A nanobody against the small ribosomal subunit protein bS20

The target is the small ribosomal subunit protein bS20 from Calorimonas adulescens.

Target sequence, numbered from 1: MANIKSAKKRIEITRIRTERNKKRKSAIKHWEKEFINAINAGELGKAEENLRQAIRYINKARSKGTLHDNTANRKISRLTIRLNKAKQELSAKEA

Starting nanobody, numbered sequentially along the chain: DVQLQASGGGSVQAGGSLRLSCVASQNISKFFITGWYRQVPGSQRERVALIYGKNTRYAGSVEGRFTISRDNAKNSIYLQMNNLKPEDSAVYYCRALNEDDYWGQGTQVTVSS

Predicted starting complex, target first:
Amino acid sequence: MANIKSAKKRIEITRIRTERNKKRKSAIKHWEKEFINAINAGELGKAEENLRQAIRYINKARSKGTLHDNTANRKISRLTIRLNKAKQELSAKEA
Amino acid sequence: DVQLQASGGGSVQAGGSLRLSCVASQNISKFFITGWYRQVPGSQRERVALIYGKNTRYAGSVEGRFTISRDNAKNSIYLQMNNLKPEDSAVYYCRALNEDDYWGQGTQVTVSS
């Protein structure tokens, strides 16, 4: 009896937190996609701007508990390495 | 843990053609840049051709003569080399790039005049 009402309340709290985590993760995925799209187009300046947005949302998710610190640090490191390698290979260095 | 196998090199007379192949041990679609490089003994490796997204980029010395292509279904990268010149003689290496950097073992191309 009382256990059923308490279980329903806990289910609703979990649903709300899950939805918030989904929104934060979706924002990260959006900017990661925009970053990759910019690299694929050879637009390194835009890629750098989109990377800054991805980092901003990764750090927000970390501070809100959606991502663990180690996960957030790995995501930022991997994206940064991708930008640096793209700059090395795609910058205007053709003769 | 990703392995690239280059093949298709050989000896050919100037004006001839060769097609190089590079087969990856894993799904090649996960690399954002793939390409071909070449090296003459005693020199640094130089970029020949790249693929990134739907774009290609060529060294000026090979533009119009070489065509890079990529077949994700076969996990392969190709370099069609037409109108070959003696200065194209080198070991050709394929490369696949993401956060890590993977190179093939090389295939020798020799162009005689």

Each effect reported below comes from how a structure prediction model scores the interface; the structures are computed as well, and nothing has been measured.

The first candidate carries two mutations in the binder's CDR2, Y to F at position 52 and R to Y at position 57. In silico it performs about as well as the starting design, which stays the parent. In the parent, Y52 packs against N40 and L90 of the target, while the side chain of R57 hydrogen-bonds to the backbone of L90 and packs on that residue. F52 instead packs on I39, G42, A86 and L90, a more hydrophobic set, and Y57 keeps only the packing on L90. The binder's N55 also loses its hydrogen bond to the backbone of N40. The added hydrophobic contact and the lost hydrogen bonds may roughly cancel.

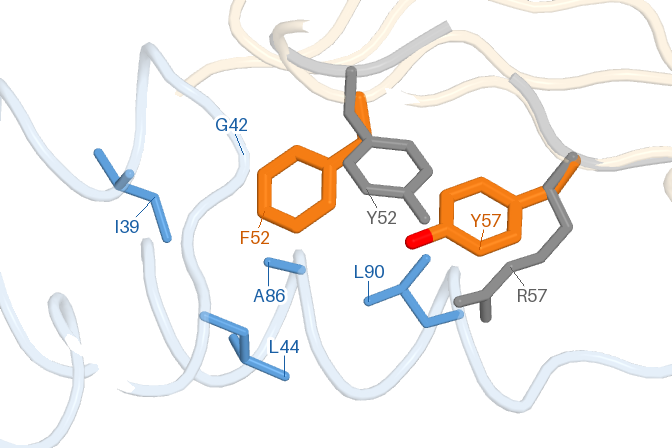
Y to F at position 52 and R to Y at position 57, near target residues I39, G42, L44, A86 and L90, with the old side chains in gray, the new ones in orange and the target's residues in blue. In every panel, a dashed line is a polar contact in that particular model; the text goes by what most predictions agree on, which may be fewer bonds.

The next candidate repeats those two mutations and adds E to I at position 99, in CDR3. It outperforms the parent in silico and becomes the new parent. E99 packs on the target's R78 and R82 and forms a salt bridge with R82. I99 gives up the salt bridge but still packs on both arginines, and its backbone still hydrogen-bonds to K85. F52 now reaches L44 as well. Because the CDR2 pair alone changed little, the predicted gain can be traced to the isoleucine, in the presence of that pair. A plausible reason is that a hydrophobic side chain suits this spot better than a charged one, even beside arginines.

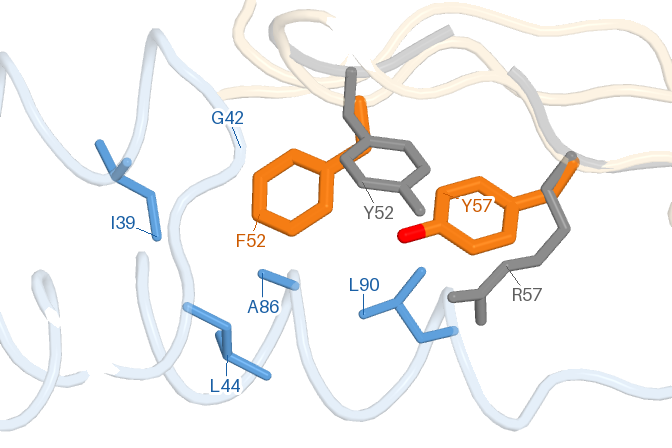
Y to F at position 52 and R to Y at position 57, in the candidate that also carries I99, near target residues I39, G42, L44, A86 and L90.

Two mutations follow: Y to L at position 58 in CDR2 and R to H at position 95 in CDR3. Together they are expected to enhance affinity, and the candidate is the new parent. Position 58 only comes near the target's E94, before and after. R95 packs on E89 and forms a salt bridge with it; H95 keeps the packing without the salt bridge. Meanwhile the binder's D101 gains a salt bridge with K85, though it also sits close to E89, which carries the same charge. The new salt bridge may make up for the lost one, but the two mutations were not tested apart, so neither can claim the gain.

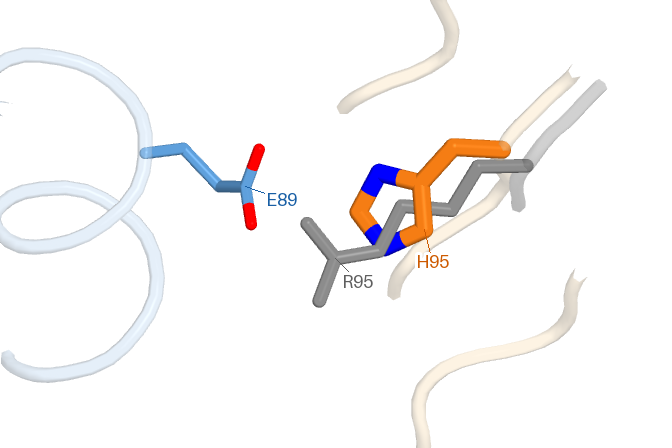
R to H at position 95, near target residue E89.

I to E at position 99 comes next, on its own. It is expected to hurt badly, and the parent stands. On contacts alone this is surprising: E99 forms salt bridges with both R78 and R82, still packs on R82 and keeps the backbone hydrogen bond to K85. What it loses is the packing on R78. The listed contacts don't account for so large a drop, but it agrees with the earlier gain from isoleucine at this position.

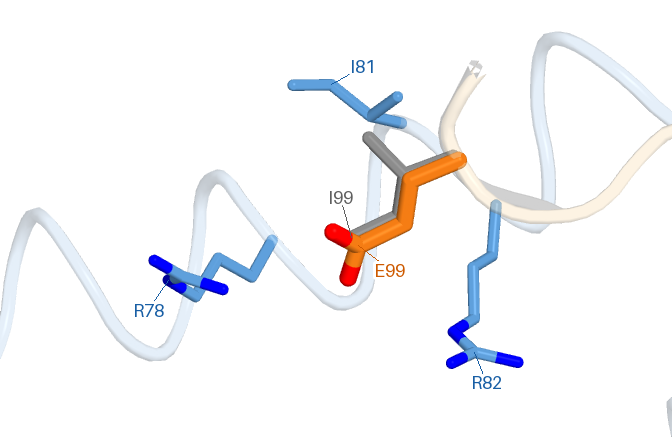
I to E at position 99, near target residues R78, I81 and R82.

Another candidate combines G to M at position 53 in CDR2 with I to D at position 99. It underperforms the parent by a wide margin in silico, so the parent is kept. G53 lies close to N40, A41 and G42 without packing firmly on them, and I99 packs on R78 and R82. In the candidate, the model can't settle where either new side chain goes. Aspartate, like glutamate, puts a charge where isoleucine offers a hydrophobic surface, but the change at G53 may be just as much to blame.

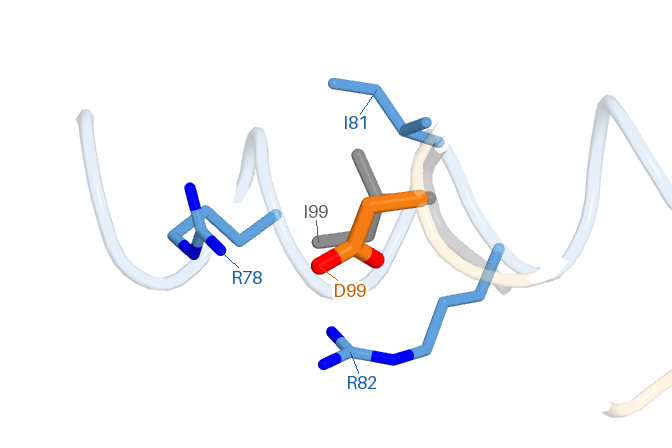
I to D at position 99, near target residues R78, I81 and R82.

F to L at position 32, in CDR1, is tried alone. This mutation is expected to reduce affinity greatly, and the parent is unchanged. F32 packs on I39, R82 and A86, spanning hydrophobic and charged neighbors. The model finds no reliable placement for L32. Leucine is also hydrophobic, so the likelier loss is the size and aromatic character of phenylalanine.

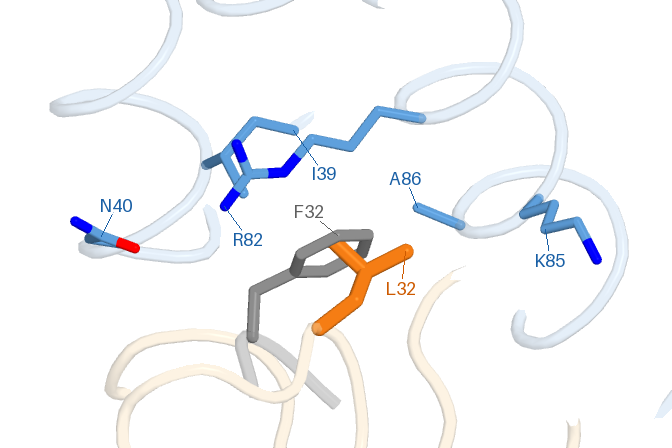
F to L at position 32, near target residues I39, N40, R82, K85 and A86.

The same F to L at position 32 then appears with two CDR3 mutations, N to S at position 98 and D to E at position 100. Again the candidate falls far behind the parent in silico and is set aside. N98 and D100 make only marginal contact with the target, near R82 and K85 respectively, and none of the three new side chains is placed with confidence. Since F32L alone already does comparable harm, this candidate says little about positions 98 and 100.

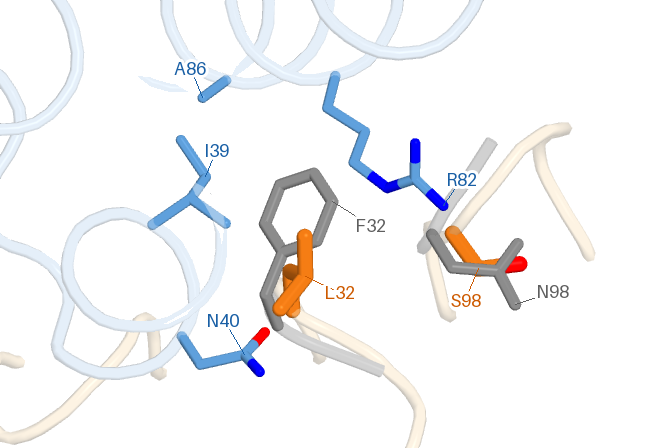
F to L at position 32 and N to S at position 98, near target residues I39, N40, R82 and A86.

Next come A to M at position 59, at the end of CDR2, and H to R at position 95. The pair is expected to hurt severely, and the parent remains. A59 packs on E94 and A95, whereas M59 holds no steady contact with the target. R95 does regain the salt bridge with E89. Elsewhere, the binder's framework residue R38 stops packing on A95, and E46 loses both its packing on K93 and its salt bridge with it. The larger methionine may not fit where alanine did, but the two mutations can't be separated.

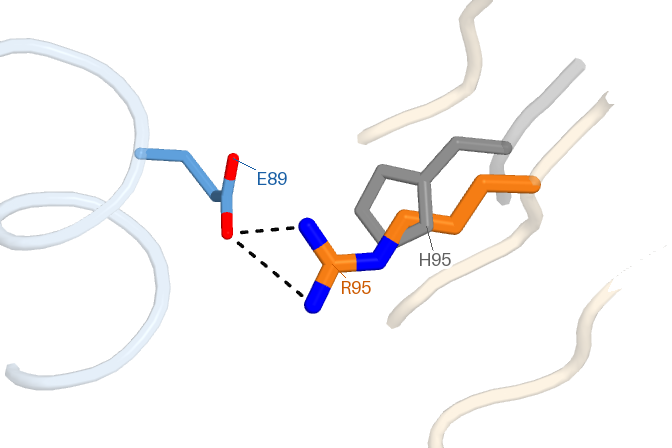
H to R at position 95, near target residue E89.

Two neighbors in CDR2 change together: G to N at position 53 and K to N at position 54. In silico the result is far worse than the parent, which is retained. K54 contributes a hydrogen bond between its own backbone and that of A41, and G53 sits near N40, A41 and G42. Neither asparagine is confidently positioned. The parent's contacts do not show why, nor which mutation matters more.

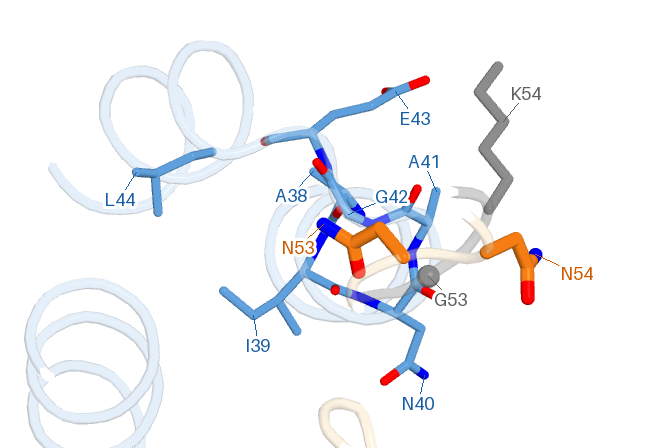
G to N at position 53 and K to N at position 54, near target residues A38, I39, N40, A41, G42, E43 and L44.

At position 97 in CDR3, L to S is tested by itself. A large loss of affinity is expected, and the parent holds its place. L97 packs on K85 and E89; S97 is left only near K85. The framework contacts of R38 with A95 and of E46 with K93 disappear too. Serine is small and polar, so it probably cannot replace the hydrophobic packing of leucine here.

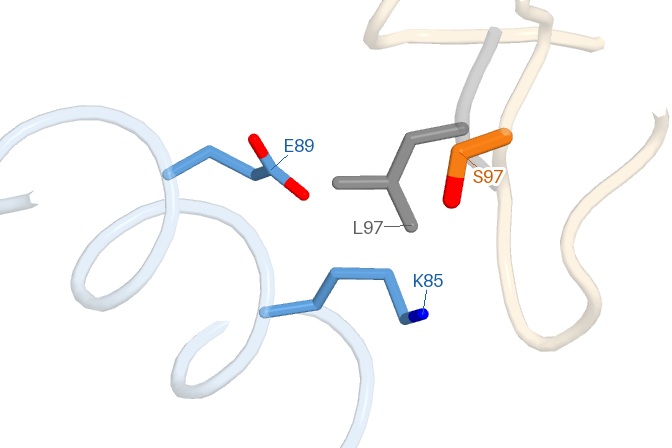
L to S at position 97, near target residues K85 and E89.

In CDR2, F to W at position 52 is paired with Y to S at position 57. The candidate greatly underperforms in silico and does not replace the parent. F52 packs on I39, G42, L44, A86 and L90, and Y57 packs on L90; in the candidate neither replacement has a trustworthy position. Tryptophan may be too large for the site F52 fills, and serine too small to cover L90, but the test does not tell these apart.

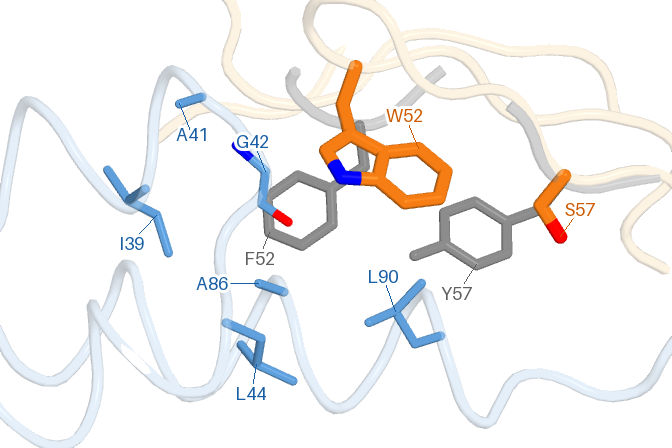
F to W at position 52 and Y to S at position 57, near target residues I39, A41, G42, L44, A86 and L90.

L to I at position 97 is a single, subtle mutation. It is expected to help, and the candidate takes over as the parent. I97 packs on the same K85 and E89 as L97 did. Around it, the binder's R47 starts packing on A92, while H95 no longer packs on E89 and the backbone of I99 loses its hydrogen bond to K85. These contacts don't clearly explain the gain.

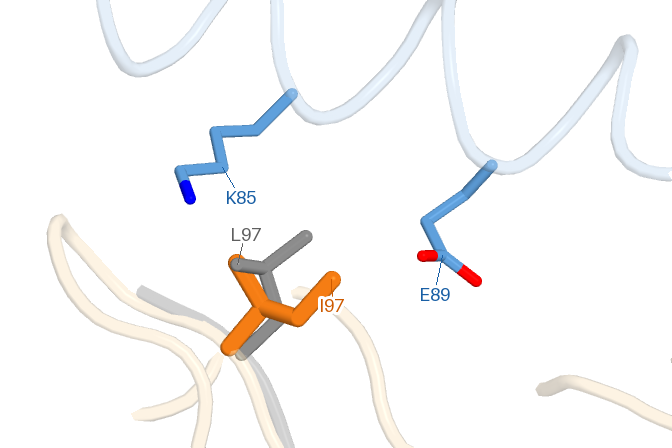
L to I at position 97, near target residues K85 and E89.

Three mutations are then combined: F to M at position 32, L to K at position 50 in CDR2, and H to K at position 95. Together they are expected to reduce affinity by a large amount, so the parent is not replaced. M32 still packs on I39 and A86 but trades R82 for K85. K50 swaps packing on E89 for a side-chain hydrogen bond to that residue's backbone, and K95, like H95, is merely near E89. Y37 in the framework loses its hydrogen bond to E89. The combination hides which mutation does the damage.

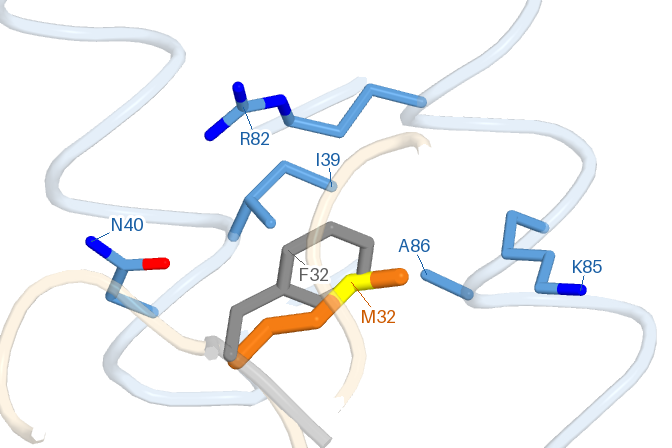
F to M at position 32, near target residues I39, N40, R82, K85 and A86.

L to F at position 50 is made alone. In silico it falls well short of the parent, which carries on. The local contacts look richer, since F50 packs on L90 as well as E89, and R47 gains a salt bridge with E89. Yet R38 leaves A95, and E46 loses its packing and salt bridge with K93. Phenylalanine may simply be too bulky here, displacing contacts elsewhere.

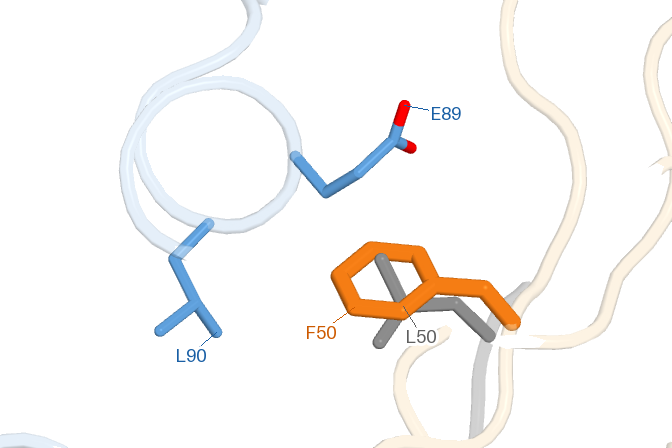
L to F at position 50, near target residues E89 and L90.

Another triple brings Y to R at position 57, H to R at position 95 and D to S at position 101 in CDR3. It is expected to hurt substantially, leaving the parent in place. R57 exchanges packing on L90 for a side-chain hydrogen bond to its backbone, and R95 forms a salt bridge with E89. S101 loses the salt bridge that D101 makes with K85, though it also removes a negative charge from beside E89. New polar contacts evidently don't rescue this candidate, but the fault can't be assigned to one position.

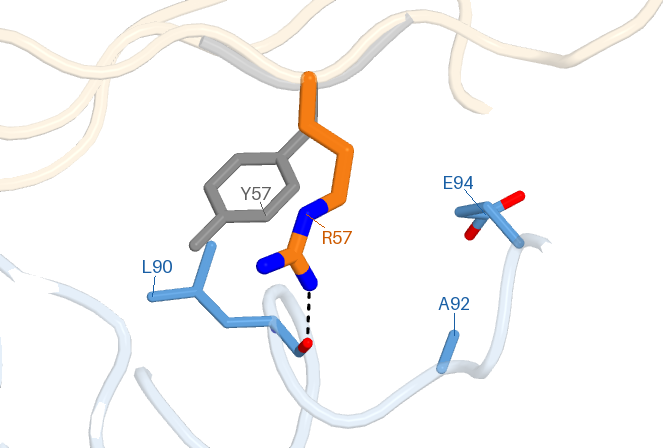
Y to R at position 57, near target residues L90, A92 and E94.

F to Y at position 52, Y to R at position 57 and I to L at position 97 restore the starting residues at three positions. The candidate is far inferior to the parent in silico and is not carried forward. Y52 keeps packing on G42 and L90 but loses I39, L44 and A86. R57 adds a hydrogen bond to the backbone of L90 while still packing on it, and L97 packs on K85 but no longer on E89. The shrunken hydrophobic contact at position 52 may contribute, though the three mutations act together.

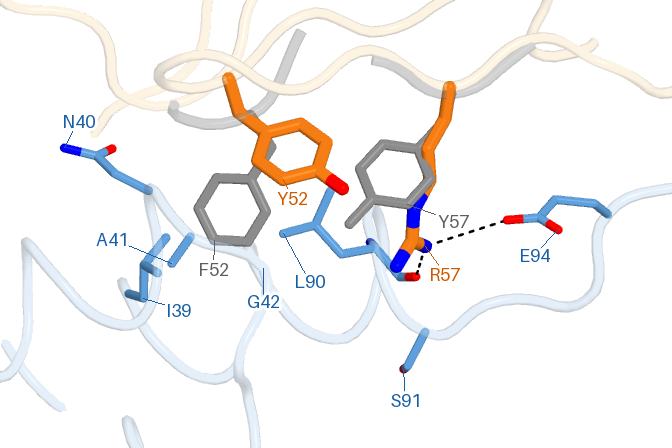
F to Y at position 52 and Y to R at position 57, near target residues I39, N40, A41, G42, L90, S91 and E94.

The best design overall is therefore the parent that gained I97. It differs from the starting nanobody by F52, Y57, L58, H95, I97 and I99, and is predicted to be far better.

Best design: DVQLQASGGGSVQAGGSLRLSCVASQNISKFFITGWYRQVPGSQRERVALIFGKNTYLAGSVEGRFTISRDNAKNSIYLQMNNLKPEDSAVYYCHAINIDDYWGQGTQVTVSS

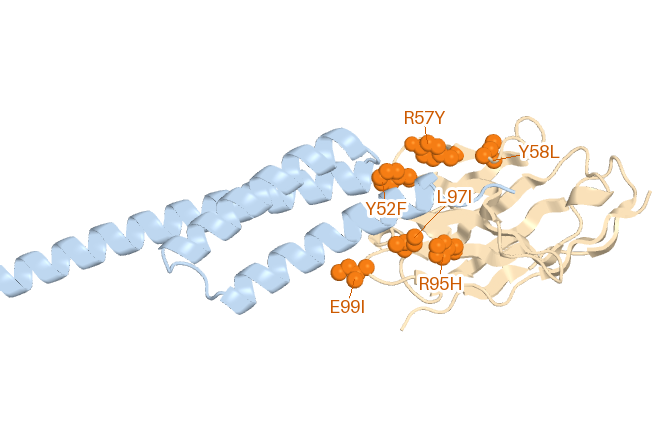
The whole final complex, with the target in pale blue, the binder in pale orange and the side chains that differ from the start as orange spheres.

For this target, the predictions favor a binder with a hydrophobic core flanked by a few polar contacts. Position 32 calls for phenylalanine against I39, R82 and A86, as leucine alone fails badly. Position 99 prefers isoleucine over glutamate, even though R78 and R82 seem to invite a negative charge. Position 97 needs a hydrophobic side chain against K85 and E89: isoleucine improves on leucine, and serine is much worse. Position 50 favors leucine over the larger phenylalanine. At position 52, phenylalanine makes the broadest hydrophobic contact, and at position 57 tyrosine covers L90, but the alternatives there were tested only in combinations. The same doubt applies to keeping G53, K54, A59 and D101, and to preferring histidine over arginine at position 95. Contacts from R38 and E46 to A95 and K93 are lost in several poor candidates, so they seem worth preserving, though their loss may be a symptom rather than a cause. Above all, the predictions warn against trading hydrophobic packing for an extra salt bridge or hydrogen bond: several candidates gain such contacts and are still expected to bind far less well.